Scientist: The target is a CATRA system-associated protein from Nonomuraea, possibly a single domain of it. The site is a largely helical surface rich in aspartate and glutamate, and the binder is an antibody Fv.

Target: MDSFDQTSGEVPALDAEATADALDVLEDLPEWELVPARWERVRDILDSLEAALRTRDPEAAREAIADLELSGPVRVTRIGTKPTVPEPEEVRDRRNRLVFSLGGDTLSDQEKDHEQPDPD

Starting binder: VH: QVQLVQSGGEVKKPGASVKVSCKASGYTLTDYVTSWVRQAPGQGLEWMGWIHPRSGYTKYAQKVQGRVSMTIDTHTSTANMELRSLRSDDTAVYYCAKNQGKRGFFSLGGALSVWGQGTTVTVSS VL: DVVMTQSPLSLPVTLGQPASISCRSSQSLLRLGRNTYLSWFQQRPGQSPRRLIYKASNRDSGVPDRFSGSGSGTDFTLKISRVEAEDVGVYYCMQGRNRIPTFGGGTKVEIK

Predicted starting complex, target first:
């Protein structure tokens, strides 16, 4: 009975649509391979997003989400000019904090229900 | 009101280049990703690429990679697509389209919210 | 690459009757944030494409409510509850999951 209490009056720093979009782009990071300088840019963007959430600045948060989306791997034809590396630990740690803050802590339950195909 | 107005149709010979322009009005071009899509006669839609004007990033479809360049001219609020080394199978109507969402808010989210009128490019000898 | 398969290729309909167009993706379009990156476009004869639906079920501004999108995962449907003469044209689905969109082959809707 008391479990039906609706305490959902909290207004998050992002609306539901922007929150969903942020979680979706954060899901991509473990699949990215970027040159180290680009990972440093990604780290800075994640710091900006985290700061925007802390200060409840939705415009800054949306800017950071857009910048993050566009930081992903460039397709195909410039192969091999500089070595790329997978997600660094410092980026992974920031991603994990952001996913948790945005309410993505049910990720493991979703993965249990969904058999993931080989991404390659 | 949001509008994309494209340059007029062109007839080109194989091996030539074509530049299609797309003038934006009713919004700030540098705040949104611009995509290009083409449609060969009697065929479906084929995405060619997008450009994000603030970051300078582009992504091009594999089929046109190496032959296409997409640019933004902020002074004239115009997006441009150049296709080089034209072949007869490049004959198509070329569309520009605005992505949804300010500041490059996601091609992931069902992009291409507003379309230009199309530019017919015919490649024939 | 994500392959989009539409059916039927051609759909003759009677005015005032419902119509249904199917789209299937080769990979799930559902993401961690529960977005489903599937859009529907209408191309009337001689016109540019016009987006009708984004993120599987969200109707664009100005799109009549007789159009609805549904589905998740790999199976999606565009429905027209009562077909009108202006609905003649080709309908395309498009996926945007990986920043490289791909279109379905199109479904031609005609009044019979």
């Amino acid at each position: 009975m008391d479990s039906f209490d609706q305490t959902s009056g909290e207004v998050p720093a992002l609306d539901a649509e922007a929150t969903a979009d942020a979680l979706d782009v954060l899901e991509d990071l473990p699949e990215w391979e970027l040159v180290p300088a680009r990972w440093e840019r990604v780290r800075d963007i994640l710091d900006s997003l985290e700061a925007a959430l802390r200060t409840r600045d939705p415009e800054a948060a949306r800017e950071a989400i857009a910048d993050l989306e566009l930081s992903g791997p460039v397709r195909v034809t410039r192969i091999g000019t500089k070595p790329t590396v997978p997600e660094p630990e410092e980026v992974r740690d920031r991603r994990n904090r952001l996913v948790f803050s945005l309410g993505g802590d049910t990720l493991s339950d979703q993965e249990k229900d969904h058999e993931q195909p080989d991404p390659d | 009101q949001v509008q994309l107005v494209q340059s007029g149709g062109e007839v080109k010979k194989p091996g030539a280049s074509v530049k299609v322009s797309c003038k934006a009005s009713g919004y700030t071009l540098t705040d949104y990703v611009t995509s290009w899509v083409r449609q060969a006669p009697g065929q479906g839609l084929e995405w060619m690429g997008w450009i994000h004007p603030r970051s300078g990033y582009t992504k091009y479809a594999q089929k046109v990679q190496g032959r296409v360049s997409m640019t933004i001219d902020t002074h004239t609020s115009t997006a441009n697509m150049e296709l080089r080394s034209l072949r007869s199978d490049d004959t198509a109507v070329y569309y520009c389209a605005k992505n949804q969402g300010k500041r490059g808010f996601f091609s992931l989210g069902g992009a291409l919210s507003v379309w230009g009128q199309g530019t017919t490019v015919t490649v024939s000898s | 690459d994500v392959v989009m398969t539409q059916s039927p290729l051609s759909l003759p309909v009677t005015l005032g009757q419902p119509a249904s167009i199917s789209c299937r993706s080769s990979q799930s379009l559902l993401r961690l944030g529960r977005n489903t990156y599937l859009s529907w476009f209408q191309q009337r004869p001689g016109q540019s494409p016009r987006r009708l639906i984004y993120k599987a079920s969200n109707r664009d501004s100005g799109v009549p409510d007789r159009f609805s999108g549904s589905g998740s995962g790999t199976d999606f449907t565009l429905k027209i509850s009562r077909v009108e003469a202006e609905d003649v044209g080709v309908y395309y689905c498009m996926q945007g999951r990986n920043r490289i969109p791909t279109f379905g082959g199109g479904t031609k809707v005609e009044i019979k």

Colleague: All the structures and binding effects we discuss are computed predictions, not measurements. Numbering runs sequentially along each chain. Binder residues carry VH or VL, and the rest are the target's.

At the start, VL R31 forms salt bridges with E27 and D28, while VL L32 packs against L23, E27 and L107. D24 makes hydrogen bonds with the backbone of VL L32 and VL G33, and with VL N35 and VL Y37. VH W50, VH H52 and VH Y57 gather around L70.

Scientist: Could VH G104F + VL L32V give the binder a tighter hold?

Colleague: No, the predicted hold is looser, so the starting design stays as the baseline. VH G104, in CDR-H3, grazes A66 and E69, while VL L32 supplies packing in CDR-L1. The mutant has no reliable pose. Phenylalanine may crowd the loop, or the shorter valine may lose packing, but the two effects cannot be separated.

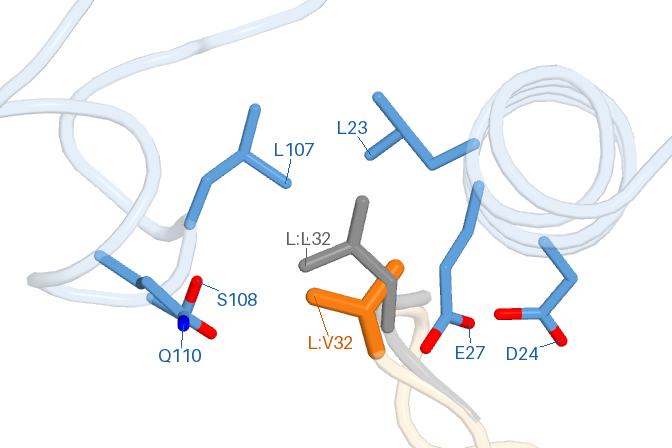
VL L32V is shown near L23, D24, E27 and L107, with the old side chain gray, the new one orange and target residues blue. Each close-up shows one of several predicted models, with close polar atoms joined by dashes; only those that persist from model to model count as bonds in the text.

Scientist: Up, down or flat: how does VL I100S affect binding?

Colleague: Flat, as predicted, and the baseline stays. This CDR-L3 isoleucine only brushes R75, and serine makes no lasting contact. The pose shifts and trades contacts elsewhere, but the hydrophobic side chain seems to contribute little.

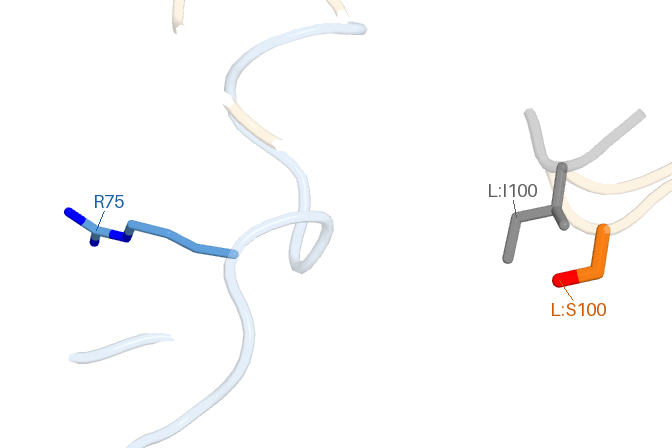
VL I100S is shown beside target R75.

Scientist: What does VL R34G do to the strength of the complex?

Colleague: It is predicted to strengthen it, and this mutant becomes the baseline. The CDR-L1 arginine hardly reaches D24, and glycine only skims D24 and L107. The shifted pose even loses the VH K59 hydrogen bond to P73 and the VL K55 salt bridge to E17. Contacts do not explain the gain; perhaps glycine lets the loop turn more easily.

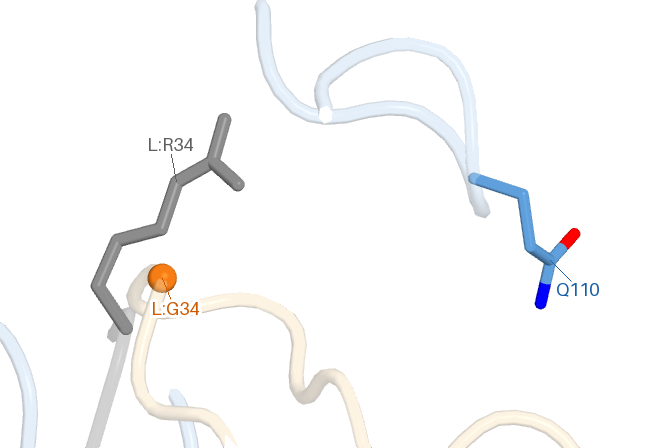
VL R34G is shown with target Q110.

Scientist: Rank VL L32F against the baseline: which binds more strongly?

Colleague: The baseline is expected to, so leucine stays. It packs against L23 and E27, with a backbone hydrogen bond to E27. Phenylalanine keeps these and adds packing with L107 and a backbone bond to D24. The extra contacts do not account for the loss, though a rigid ring may fit less comfortably than leucine.

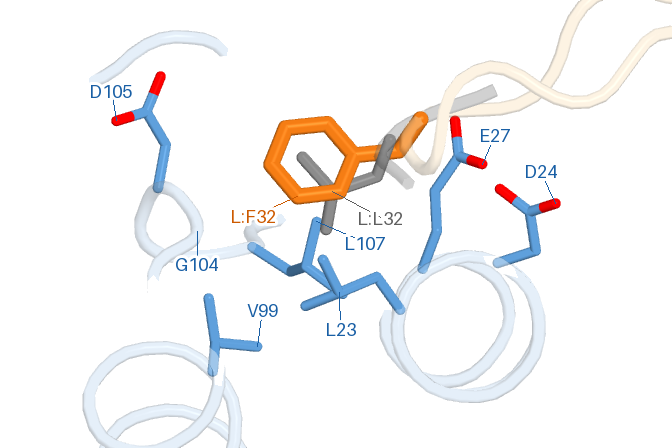
VL L32F is shown among target L23, D24, E27 and L107.

Scientist: Should VH F105Y + VL L32T be considered a downgrade?

Colleague: Yes, a large predicted downgrade, and neither change is kept. In CDR-H3, VH F105 rests against E69, whereas tyrosine rests against D21 and bonds to E69 through its backbone. VL T32 gains hydrogen bonds to D24 and E27 but gives up L23. Losing that hydrophobic contact is a plausible cost, although the tyrosine may share the blame.

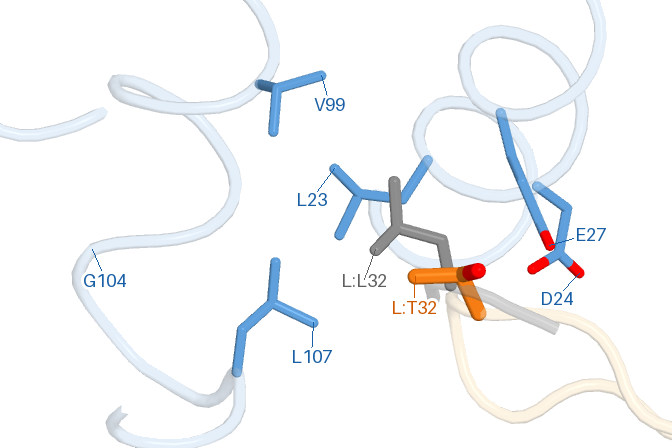
VL L32T is shown with target L23, D24 and E27.

Scientist: Does VL G34T make this a weaker binder?

Colleague: Yes, weaker in the prediction, so glycine stays. Glycine skims D24 and L107, and threonine just as lightly meets D24 and K112. Since glycine outperforms both arginine and threonine here, backbone freedom may matter more than side-chain contact.

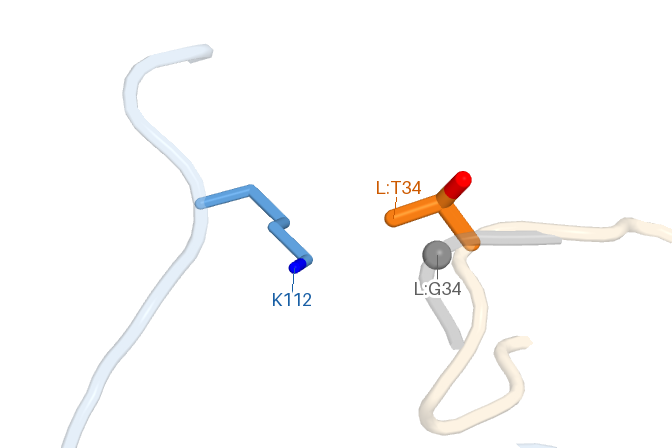
VL G34T is shown near target K112.

Scientist: Could VH F105A tighten the hold?

Colleague: No, the modelled hold stays similar, and the baseline is unchanged. The ring's packing against E69 dwindles to a faint touch with alanine, while VH Y57 picks up R75 in the shifted pose. The ring appears dispensable, or its loss is offset.

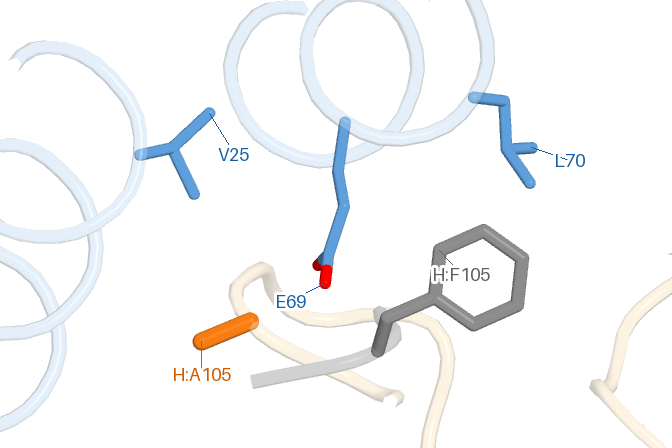
VH F105A is shown with target V25, E69 and L70.

Scientist: Is binding up, down or flat with VH G104N?

Colleague: Flat, by the prediction, so it is not adopted. Glycine grazes E69, and asparagine finds no steady partner. The loop seems to accept this polar side chain without gaining anything from it.

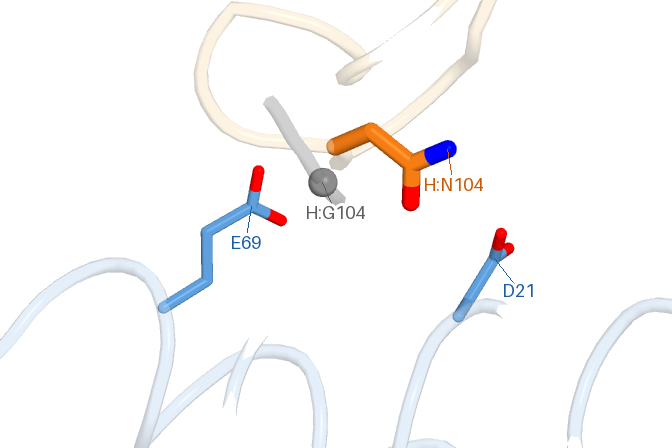
VH G104N is shown near target D21 and E69.

Scientist: What does VL L32M + VL G33E do to the complex?

Colleague: It is predicted to weaken it greatly, and both changes are dropped. In the baseline, VL L32 lies against L23 and E27, and the VL G33 backbone bonds to D24. The mutant cannot be placed with confidence. Glutamate so close to D24 could be repelled, but methionine's part is unresolved.

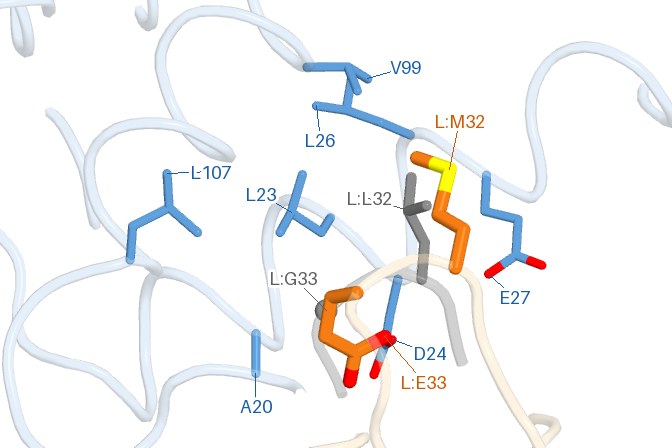
VL L32M + VL G33E is shown with target A20, L23, D24 and E27.

Scientist: Which binds more strongly, VL G33S or the baseline?

Colleague: The mutant is computed to be stronger and becomes the baseline. Serine keeps glycine's backbone hydrogen bond to D24, adds a side-chain bond to the same residue, and packs against A20. A small hydroxyl group is a good donor to a carboxylate, which probably explains the gain.

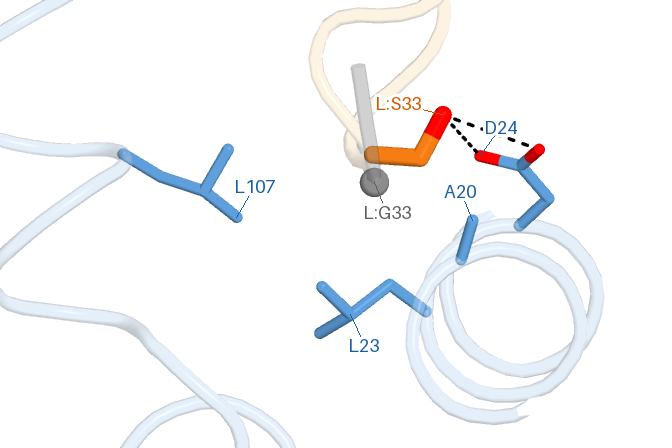
VL G33S is shown beside target A20, L23 and D24.

Scientist: Is VL R31V + VL R99K a downgrade?

Colleague: Yes, a severe one in the prediction, so both arginines stay. VL R31 makes salt bridges with E27 and D28 and bonds to the D24 backbone, while VL R99, in CDR-L3, now only brushes V25, D28 and E69. No dependable pose emerges for the mutant. Valine cannot form salt bridges, making it the likelier cause, though neither change is isolated.

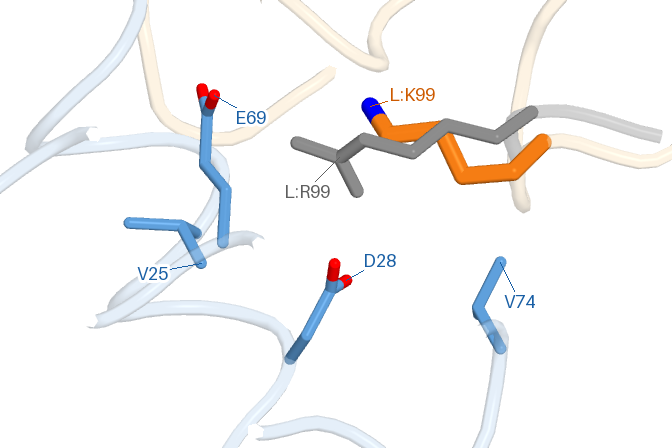
VL R99K is shown near target V25, D28 and E69, with the mutant laid onto the earlier design's pose.

Scientist: Does VH Y57I + VH G104S weaken the binder?

Colleague: No, it is in fact predicted to be stronger, and both changes enter the baseline. In CDR-H2, isoleucine packs against L70 as tyrosine does. VH S104 replaces glycine's faint touch on E69 with a hydrogen bond to D21, and VH F106 settles against E69 and L70 as the pose shifts. The new bond and packing may both help, but the credit belongs to the pair.

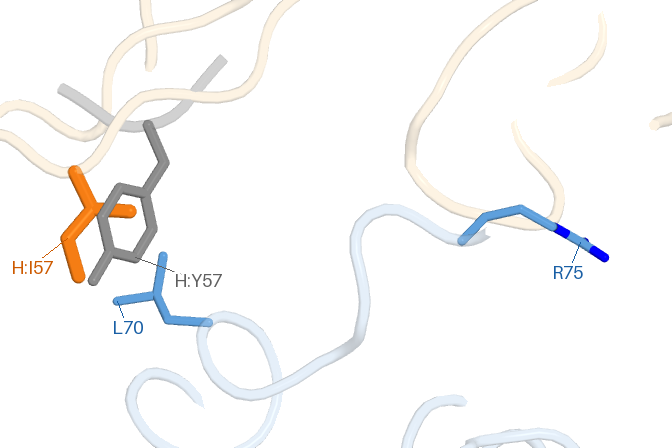
VH Y57I is shown with target L70 and R75.

Scientist: Could VH I57Y + VH K59Y give a tighter hold?

Colleague: No, the expected hold is similar, and the baseline stands. Either residue at VH 57 covers L70. Also in CDR-H2, VH K59 hardly meets P73 and V74, whereas tyrosine lies against V74 and R75. That added contact with the target's loop brings no evident net benefit.

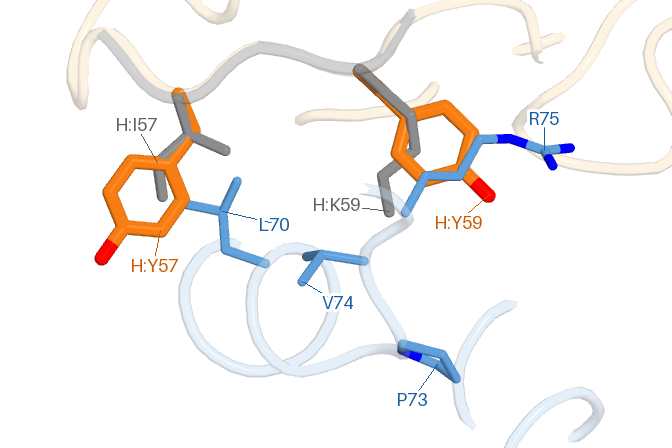
VH I57Y + VH K59Y is shown near target L70, V74 and R75, with the old binder laid onto the new pose.

Scientist: On this baseline, does VL I100S send binding up, down or leave it flat?

Colleague: The prediction is flat again, so isoleucine stays. Neither side chain holds a steady contact. CDR-H3 gains hydrogen bonds to E69 and packing with V25, but loses packing with A66 and L70, apparently an even trade.

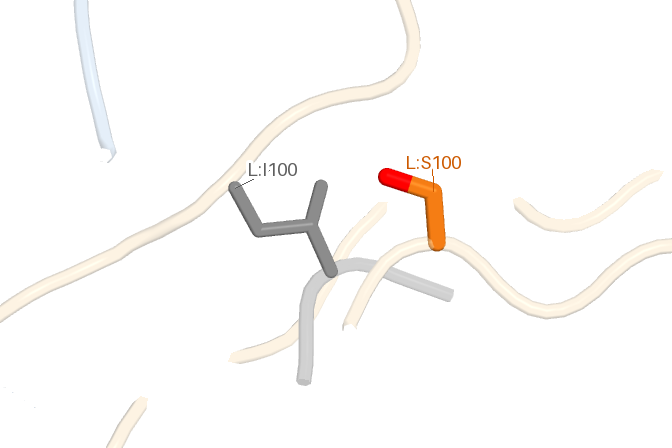
VL I100S is shown with no target residue close enough to draw.

Scientist: What does VH R103Y do to the strength of the complex?

Colleague: Nothing notable is predicted, and arginine stays. This CDR-H3 residue forms a salt bridge with E59 and leans on R62, while tyrosine merely grazes A66 and E69. VH F105 moves from A66 to E69 and L70, which may compensate. Even on an acidic target, not every salt bridge appears essential.

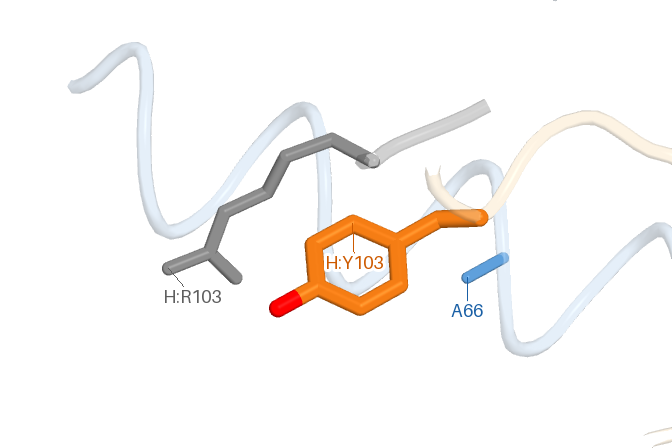
VH R103Y is shown near target A66, with the old binder laid onto the new pose.

Scientist: How does VH K59Y + VL I100S rank against the baseline?

Colleague: They look equivalent in the prediction, so the pair is not kept. Tyrosine bonds to the P73 backbone and packs against R75, and serine bonds to R75, where the old residues make little or no contact. Again, more contact with this loop seems to earn little.

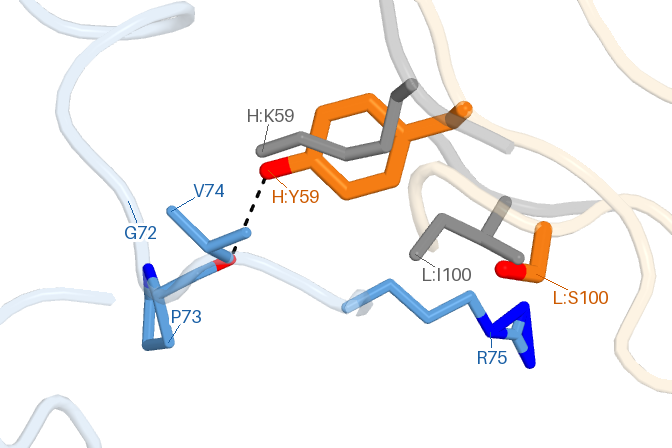
VH K59Y + VL I100S is shown with target P73, V74 and R75.

Scientist: Should VL Y37A count as a downgrade?

Colleague: Yes, a predicted downgrade, so tyrosine stays. This CDR-L1 residue makes a hydrogen bond to D24, and alanine has no steady contact. The shifted pose gains a salt bridge from VL R97 to E31 but loses VH F106 packing with L70 and the VH S107 bond to E17. The tyrosine probably helps both to hold D24 and to set the pose.

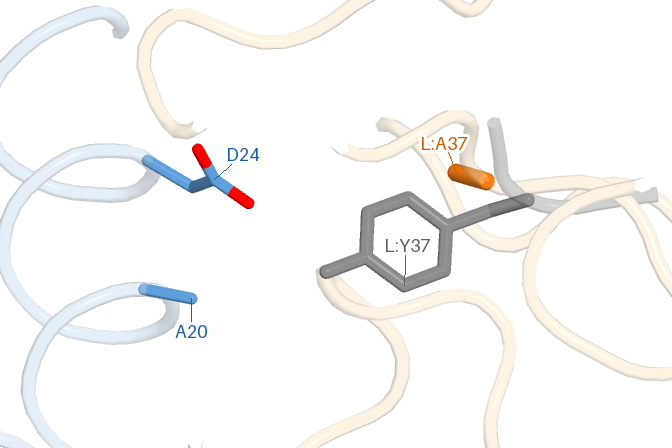
VL Y37A is shown beside target A20 and D24.

Scientist: Which design is best overall?

Colleague: The one carrying VH Y57I + VH G104S + VL G33S + VL R34G. It is predicted to bind far better than the start, and its interface is modelled with confidence.

Final binder: VH: QVQLVQSGGEVKKPGASVKVSCKASGYTLTDYVTSWVRQAPGQGLEWMGWIHPRSGITKYAQKVQGRVSMTIDTHTSTANMELRSLRSDDTAVYYCAKNQGKRSFFSLGGALSVWGQGTTVTVSS VL: DVVMTQSPLSLPVTLGQPASISCRSSQSLLRLSGNTYLSWFQQRPGQSPRRLIYKASNRDSGVPDRFSGSGSGTDFTLKISRVEAEDVGVYYCMQGRNRIPTFGGGTKVEIK

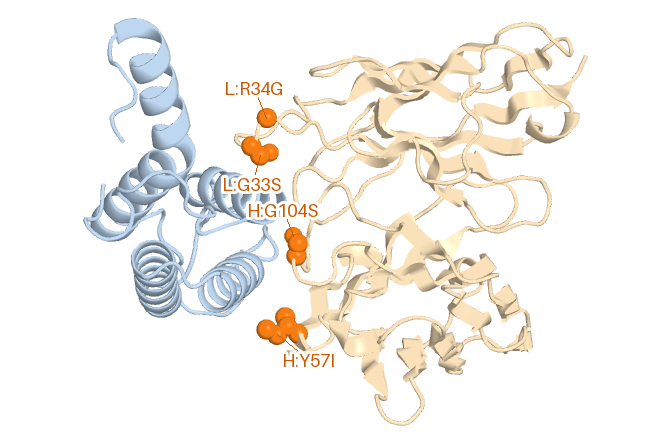
The whole final complex is shown with the target pale blue, the binder pale orange and the side chains that differ from the start as orange spheres.

Scientist: What does this target want from a binder?

Colleague: The predictions favor a CDR-L1 fitted to D24, E27 and D28. That means arginine at VL 31 for salt bridges, leucine at VL 32 against L23 and V99, hydroxyl donors to D24 from VL S33 and VL Y37, and glycine at VL 34. They also favor covering L70 with VH W50, VH H52, VH F106 and a hydrophobic side chain at VH 57, where isoleucine does well alongside a small donor to D21, VH S104.

They argue against phenylalanine at VL 32, arginine or threonine at VL 34, and trimming VL Y37. With less certainty, because the changes come in pairs, they discourage other replacements of VL L32, an acid at VL 33, losing VL R31, and a bulky ring at VH 104. VH 59, VH 103 and VL 100 look tolerant, and VH 105 accepts alanine, while extra contacts with the loop from P73 to R75 bring no predicted gain.